# Side-chain swaps in a minibinder for TuaD

The target is UDP-glucose 6-dehydrogenase TuaD from Thermotalea metallivorans.

Target sequence: MNEDIGVLIADVAMKILIEANKPVKNANVFIMGITFKENCPDIRNSKTGDIAKRLKAHQINVQIVDPVADKEDVQRIYQIEMTKLQDVREADCIIFAVAHNEFRTMSYKELDAMYKEMPFNKNIIIDVKSIFNKEELEKKGYIYWSL

Starting binder, the first reference: SAELDRARRILRENATLDEVEAAMAAVDAADLPDSMSTEEKIEIIFRALREAGVVPAIRNSYAILYLADPEAPRRVLEERRRALQ

Here is the predicted structure of the unmutated complex.
Amino acid sequence: MNEDIGVLIADVAMKILIEANKPVKNANVFIMGITFKENCPDIRNSKTGDIAKRLKAHQINVQIVDPVADKEDVQRIYQIEMTKLQDVREADCIIFAVAHNEFRTMSYKELDAMYKEMPFNKNIIIDVKSIFNKEELEKKGYIYWSL
Amino acid sequence: SAELDRARRILRENATLDEVEAAMAAVDAADLPDSMSTEEKIEIIFRALREAGVVPAIRNSYAILYLADPEAPRRVLEERRRALQ
Repeated sequence: MNEDIGVLIADVAMKILIEANKPVKNANVFIMGITFKENCPDIRNSKTGDIAKRLKAHQINVQIVDPVADKEDVQRIYQIEMTKLQDVREADCIIFAVAHNEFRTMSYKELDAMYKEMPFNKNIIIDVKSIFNKEELEKKGYIYWSL
Repeated sequence: SAELDRARRILRENATLDEVEAAMAAVDAADLPDSMSTEEKIEIIFRALREAGVVPAIRNSYAILYLADPEAPRRVLEERRRALQ
């Protein structure tokens, strides 16, 4: 059904992983948000499920994070056990799919701490809703993409 | 090389005074015995810089320069500090 935006986002993530000279297989990708709309717990018709499904088909390690969505509803509807925001670590790529206030107010230090700490690792951010400033993140050394 | 030139430019032009001070303090505090390989030293330095809040662009540039010459990153940061004062 949703044959467009979720697949597009996933394909962009994989393309950027390749361009950053990162293996796609076993990459650690976090998707931030699974609700339909920011700051609302409604998870019906979420594009995040489609993104995750596409990435998992390429053997990517995908974890979903949403501090607004009900954990039991997400498990029941999508068969996903969400990762807590405080537990995000060792990311290769982070996809911000929903513009929750909890994401908008993250400090750059908090964001940095979510990524792999290896030297020369390229921090990839896919900012679907443009909640961060592209020029600021690129100056800090991020690879940035938004719709 | 172009990579070294870019790394030098990033430290020289983009590091804030807070980042310069944090980076030099973090590396000075790190335990880097002479017996340790350059690769091991870079991993420890990178972790120390990250813990100090130094952004990816600056800590990667530090590491690139360090790999080529362990003394180069500090020289560039000291030059930057003088320019910012």

All structures and binding changes here are computational predictions, not measurements.

## P56G

Q: Binder Pro56, in helix 4, rests against target Asp112 and Tyr142. What happens with glycine there?

A: Predicted binding is greatly reduced, and no reliable bound arrangement emerges. Glycine lacks proline's packing surface and rigidity, and both probably matter.

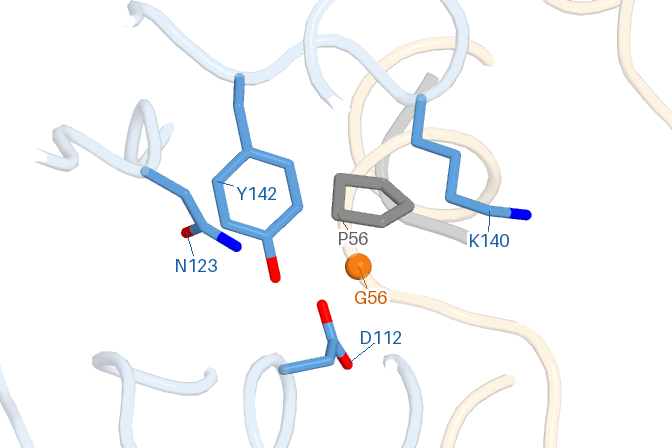
P56G near target Asp112 and Tyr142, with the old side chain gray, the new one orange and target residues blue. Only one of the repeated predictions is pictured each time, with dashes for its possible hydrogen bonds; a bond that most other predictions lack is treated as absent in the text.

## R50H+N60W

Q: Binder Arg50, in helix 3, forms salt bridges with target Asp112 and Glu117 and hydrogen-bonds to the backbone of Asp112, Ala113 and Tyr115. Binder Asn60, in helix 4, hydrogen-bonds to target Phe120's backbone. How do histidine and tryptophan compare?

A: The modelled interface deteriorates sharply, leaving the binder's placement uncertain. Histidine probably lacks the reach and charge for arginine's network, though tryptophan's bulk may also contribute.

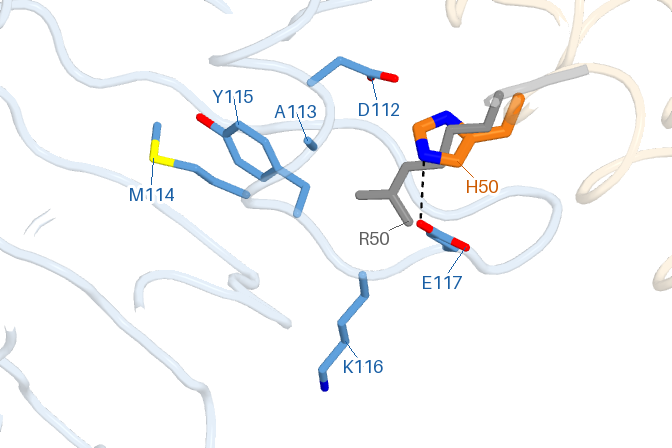
R50H beside target Asp112, Ala113, Tyr115 and Glu117.

## N60F+I64V

Q: In binder helix 4, Asn60 bonds to target Phe120's backbone while Ile64 leans on the same residue. What do phenylalanine and valine bring?

A: Predicted affinity decreases. Binder Phe60 lies along target Pro119 through Lys122, and binder Val64 still meets target Phe120. The added packing may not repay the lost hydrogen bond and the smaller side chain at 64.

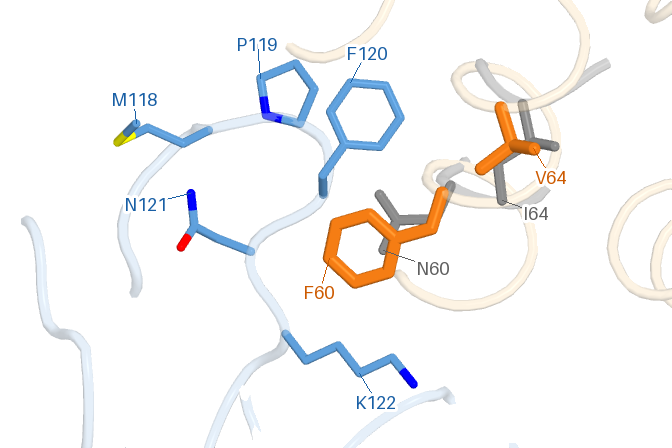
N60F+I64V with target Met118 through Lys122.

## A63W

Q: Binder Ala63, in helix 4, touches target Phe120. What if it grows into tryptophan?

A: This swap is expected to hurt. Tryptophan contacts target Pro119 and Phe120 and bonds to Pro119's backbone, but binder Glu43 loses its packing and binder Asn60 its hydrogen bond. The large ring seems to displace its neighbours.

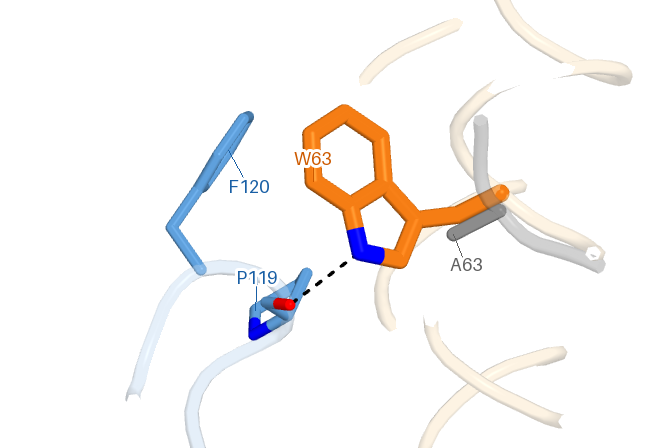
A63W beside target Pro119 and Phe120.

## E43D+N60F

Q: Binder Glu43, in helix 3, lies against target Pro119. Suppose it shortens to aspartate while phenylalanine replaces binder Asn60, the partner of target Phe120's backbone?

A: The predicted effect is strongly negative, with no dependable pose. Losing Asn60 is again a suspect, but the shorter acid may share responsibility.

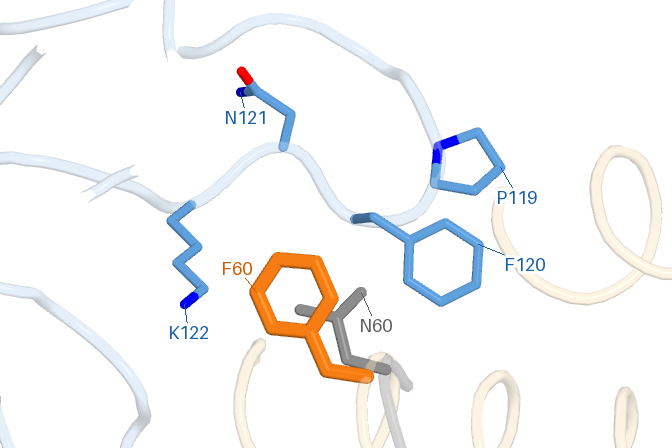
N60F near target Pro119 through Lys122.

## R47P+R50W+N60Y

Q: Binder Arg47, in helix 3, pairs with target Glu117, binder Arg50 with target Asp112 and Glu117, and binder Asn60 with target Phe120's backbone. How do proline, tryptophan and tyrosine fare?

A: Predicted affinity decreases steeply, and the complex cannot be modelled with confidence. Positive charges facing an acidic patch disappear, and proline may distort the helix.

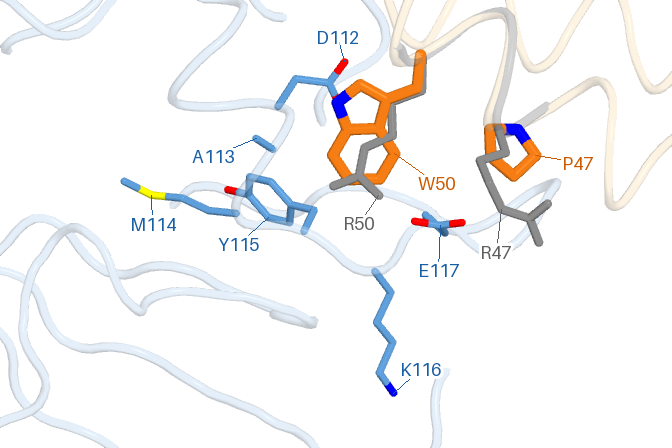
R50W and R47P, overlaid on the reference pose, with target Asp112 through Glu117.

## N14Q+F46Y+V55S

Q: Binder Asn14, in helix 1, has no steady partner. Binder Phe46, in helix 3, covers target Glu117, Met118 and Pro119, and the binder's loop residue Val55 meets target Lys140. What follows from glutamine, tyrosine and serine?

A: Predicted binding is reduced. Tyrosine and serine keep their predecessors' partners, glutamine grazes target Lys139, and binder Asn60 gains packing against target Phe120. These contacts do not explain the decline.

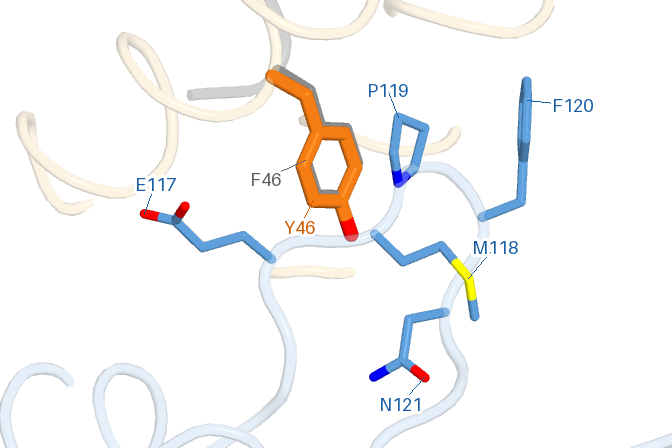
F46Y with target Glu117 through Asn121.

## F46V

Q: What if binder Phe46, spread over target Glu117, Met118 and Pro119, shrinks to valine?

A: The modelled interface improves, and this variant becomes the reference. Valine touches only target Pro119, while binder Asn60 gains packing against target Phe120 and a hydrogen bond to target Asn121's backbone. In this setting, the smaller residue may let the target loop settle against binder helix 4.

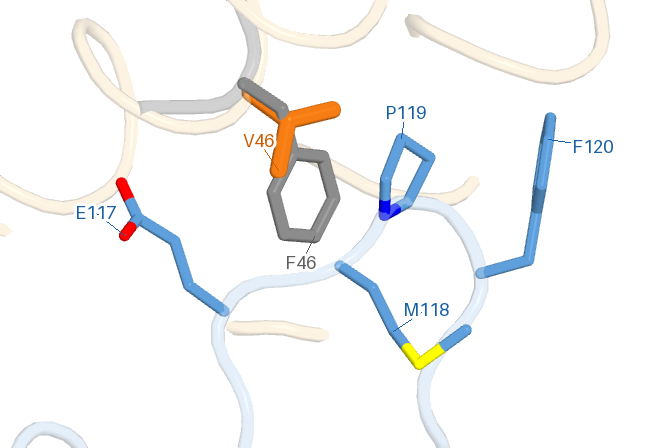
F46V with target Glu117 through Phe120.

## V46T+P56T

Q: Binder Val46 sits on target Pro119, and binder Pro56 on target Asp112 and Tyr142. What does threonine do at both positions?

A: The pair is expected to hurt badly, and no trustworthy pose results. Hydroxyls may be poorly suited to these packing sites, and proline's constraint on the backbone is lost again.

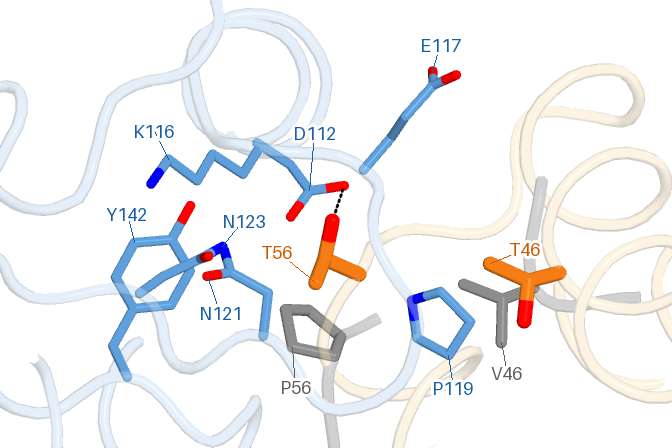
V46T+P56T near target Asp112, Pro119 and Tyr142.

## E51R+V55T

Q: Binder Glu51, in helix 3, hydrogen-bonds through its backbone to target Lys109, while binder Val55 touches target Lys140. How do arginine and threonine compare?

A: Predicted affinity increases, and both swaps enter the reference. Arginine only brushes target Lys109, and threonine keeps valine's branched shape against target Lys140. The contacts offer no clear explanation, though a more positive binder may suit the nearby target acids.

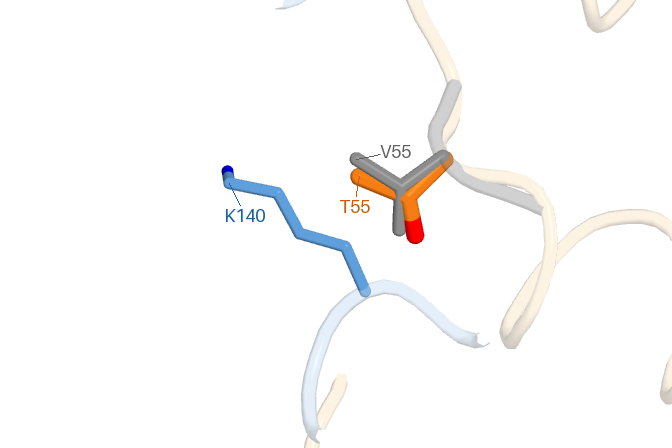
V55T beside target Lys140.

## R51Q+R59M

Q: Binder Arg51 skims target Lys109, and binder Arg59, in helix 4, forms a salt bridge with target Asp112. What if they become glutamine and methionine?

A: Predicted binding is severely reduced, with no convincing placement. Methionine cannot pair with an acid, so the missing salt bridge is the likelier cause, although neither swap is tested alone.

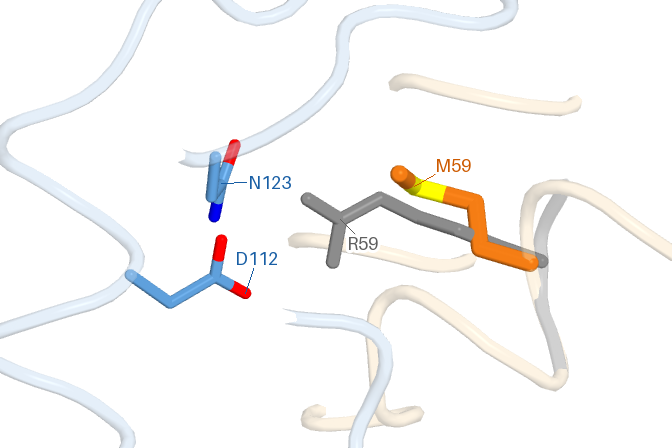
R59M, overlaid on the reference pose, with target Asp112 and Asn123.

## R47N+T55E+P56Y

Q: Binder Arg47 pairs with target Glu117, binder Thr55 touches target Lys140, and binder Pro56 meets target Asp112 and Tyr142. What comes of asparagine, glutamate and tyrosine?

A: The modelled interface deteriorates drastically, and its geometry is uncertain. Tyrosine may crowd proline's site, while asparagine gives up a charge pair.

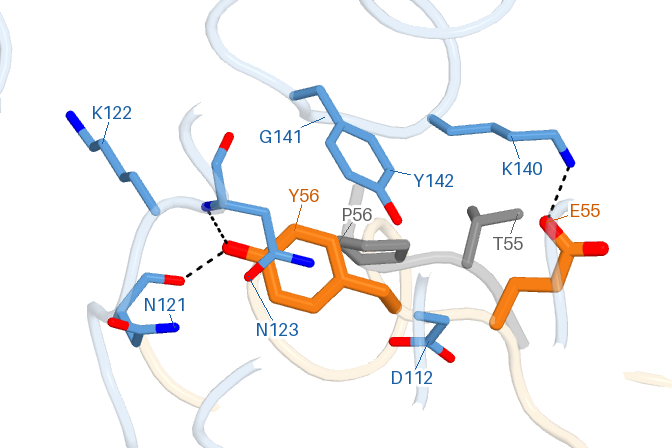
P56Y and T55E near target Asp112, Lys140 and Tyr142.

## V46Y+R47K+A63G

Q: Binder Val46 touches target Pro119, binder Arg47 forms a salt bridge with target Glu117, and binder Ala63 meets target Phe120. How do tyrosine, lysine and glycine fare?

A: The predicted effect is positive, making this the reference. Tyrosine lies against target Pro119 and Phe120 and bonds to the latter's backbone. Lysine touches target Glu117 without a salt bridge, and binder Asn60 loses its bond to target Asn121. Glycine scarcely reaches target Phe120, which binder Leu67 now contacts. Removing a methyl group at 63 may let the target loop shift to accommodate a ring at binder position 46.

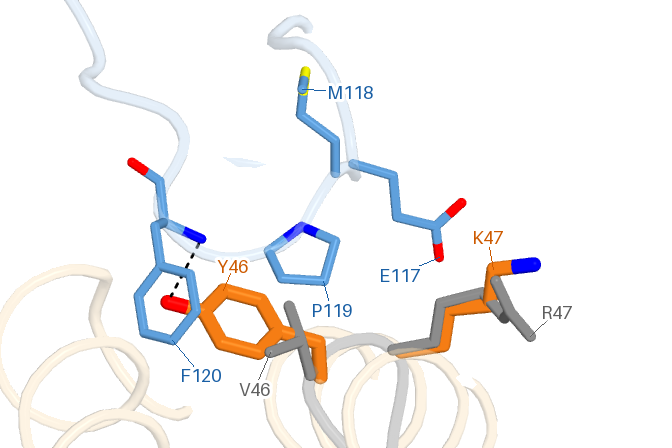
V46Y and R47K with target Glu117 through Phe120.

## K47R+R59Y

Q: Binder Lys47 rests on target Glu117, and binder Arg59 pairs with target Asp112. What happens with arginine at 47 and tyrosine at 59?

A: Predicted affinity decreases sharply, and no reliable complex emerges. Earlier references accommodate Arg47, so suspicion again falls on removing the charge at 59.

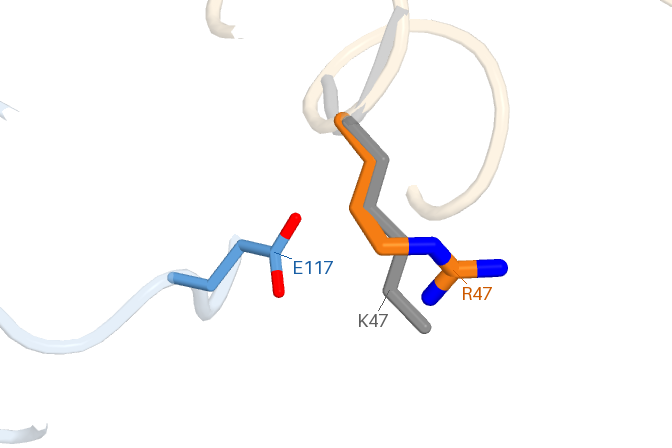
K47R, overlaid on the reference pose, beside target Glu117.

## Y46F+K47R

Q: Binder Tyr46 contacts target Pro119 and Phe120, bonding to the latter's backbone, and binder Lys47 touches target Glu117. What if phenylalanine and arginine return?

A: Predicted binding is improved, and the reference adopts both. Each keeps its packing partners, although tyrosine's hydrogen bond goes. Binder Arg50 also loses its salt bridge to target Asp112, and binder Ile64 its contact with target Phe120. The contacts do not account for the gain; perhaps phenylalanine is easier to bury.

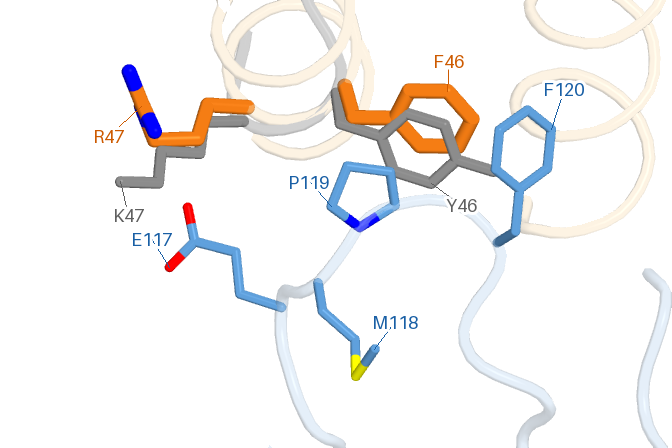
Y46F+K47R with target Glu117 through Phe120.

## R50E+G53D

Q: Binder Arg50 bonds to the backbone of target Asp112, Ala113 and Tyr115 and pairs with Glu117. The binder's loop residue Gly53 grazes target Lys109. What if both become acidic?

A: The predicted effect is heavily negative, leaving no credible pose. Glutamate cannot donate arginine's hydrogen bonds and probably repels the target's acids, while aspartate may strain the binder loop.

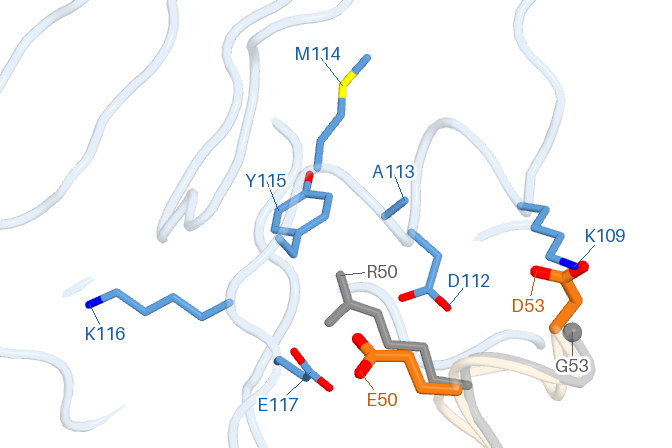
R50E+G53D, overlaid on the reference pose, with target Lys109 and Asp112 through Glu117.

## What the predictions favor

The best design overall is: SAELDRARRILRENATLDEVEAAMAAVDAADLPDSMSTEEKIEIIFRALRRAGVTPAIRNSYGILYLADPEAPRRVLEERRRALQ

It carries E51R+V55T+A63G, with positions 46 and 47 back at their starting residues. Its predicted binding is greatly improved over the start.

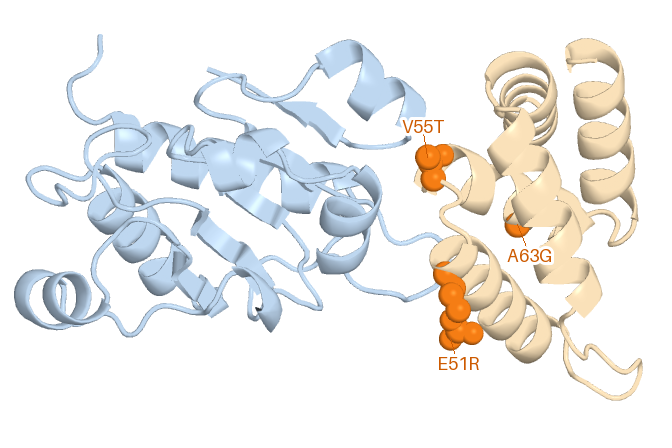
The final complex, with the target pale blue, the binder pale orange and side chains that differ from the start as orange spheres.

Opposite target Asp112 and Glu117, the predictions favor binder arginines at 50 and 59, with Arg50 also bonding to the target backbone, and arginine or lysine at 47. Beside target Lys140 and Tyr142, they favor a rigid binder Pro56, next to Ala57 and its backbone hydrogen bond. Binder Arg51 and Thr55 are expected to help as a pair.

Around target Pro119 and Phe120, the best model packs binder Ile42, Glu43, Phe46, Asn60 and Leu67. The predictions favor a compact polar residue at 60, a tiny one at 63, and a hydrophobic one at 46 whose best size seems to depend on its neighbours.

They disfavor replacing binder Pro56 or putting a bulky ring at 63. On the less direct evidence of combined swaps, they also disfavor aromatic rings at 60 and any loss of arginine at 50 or 59.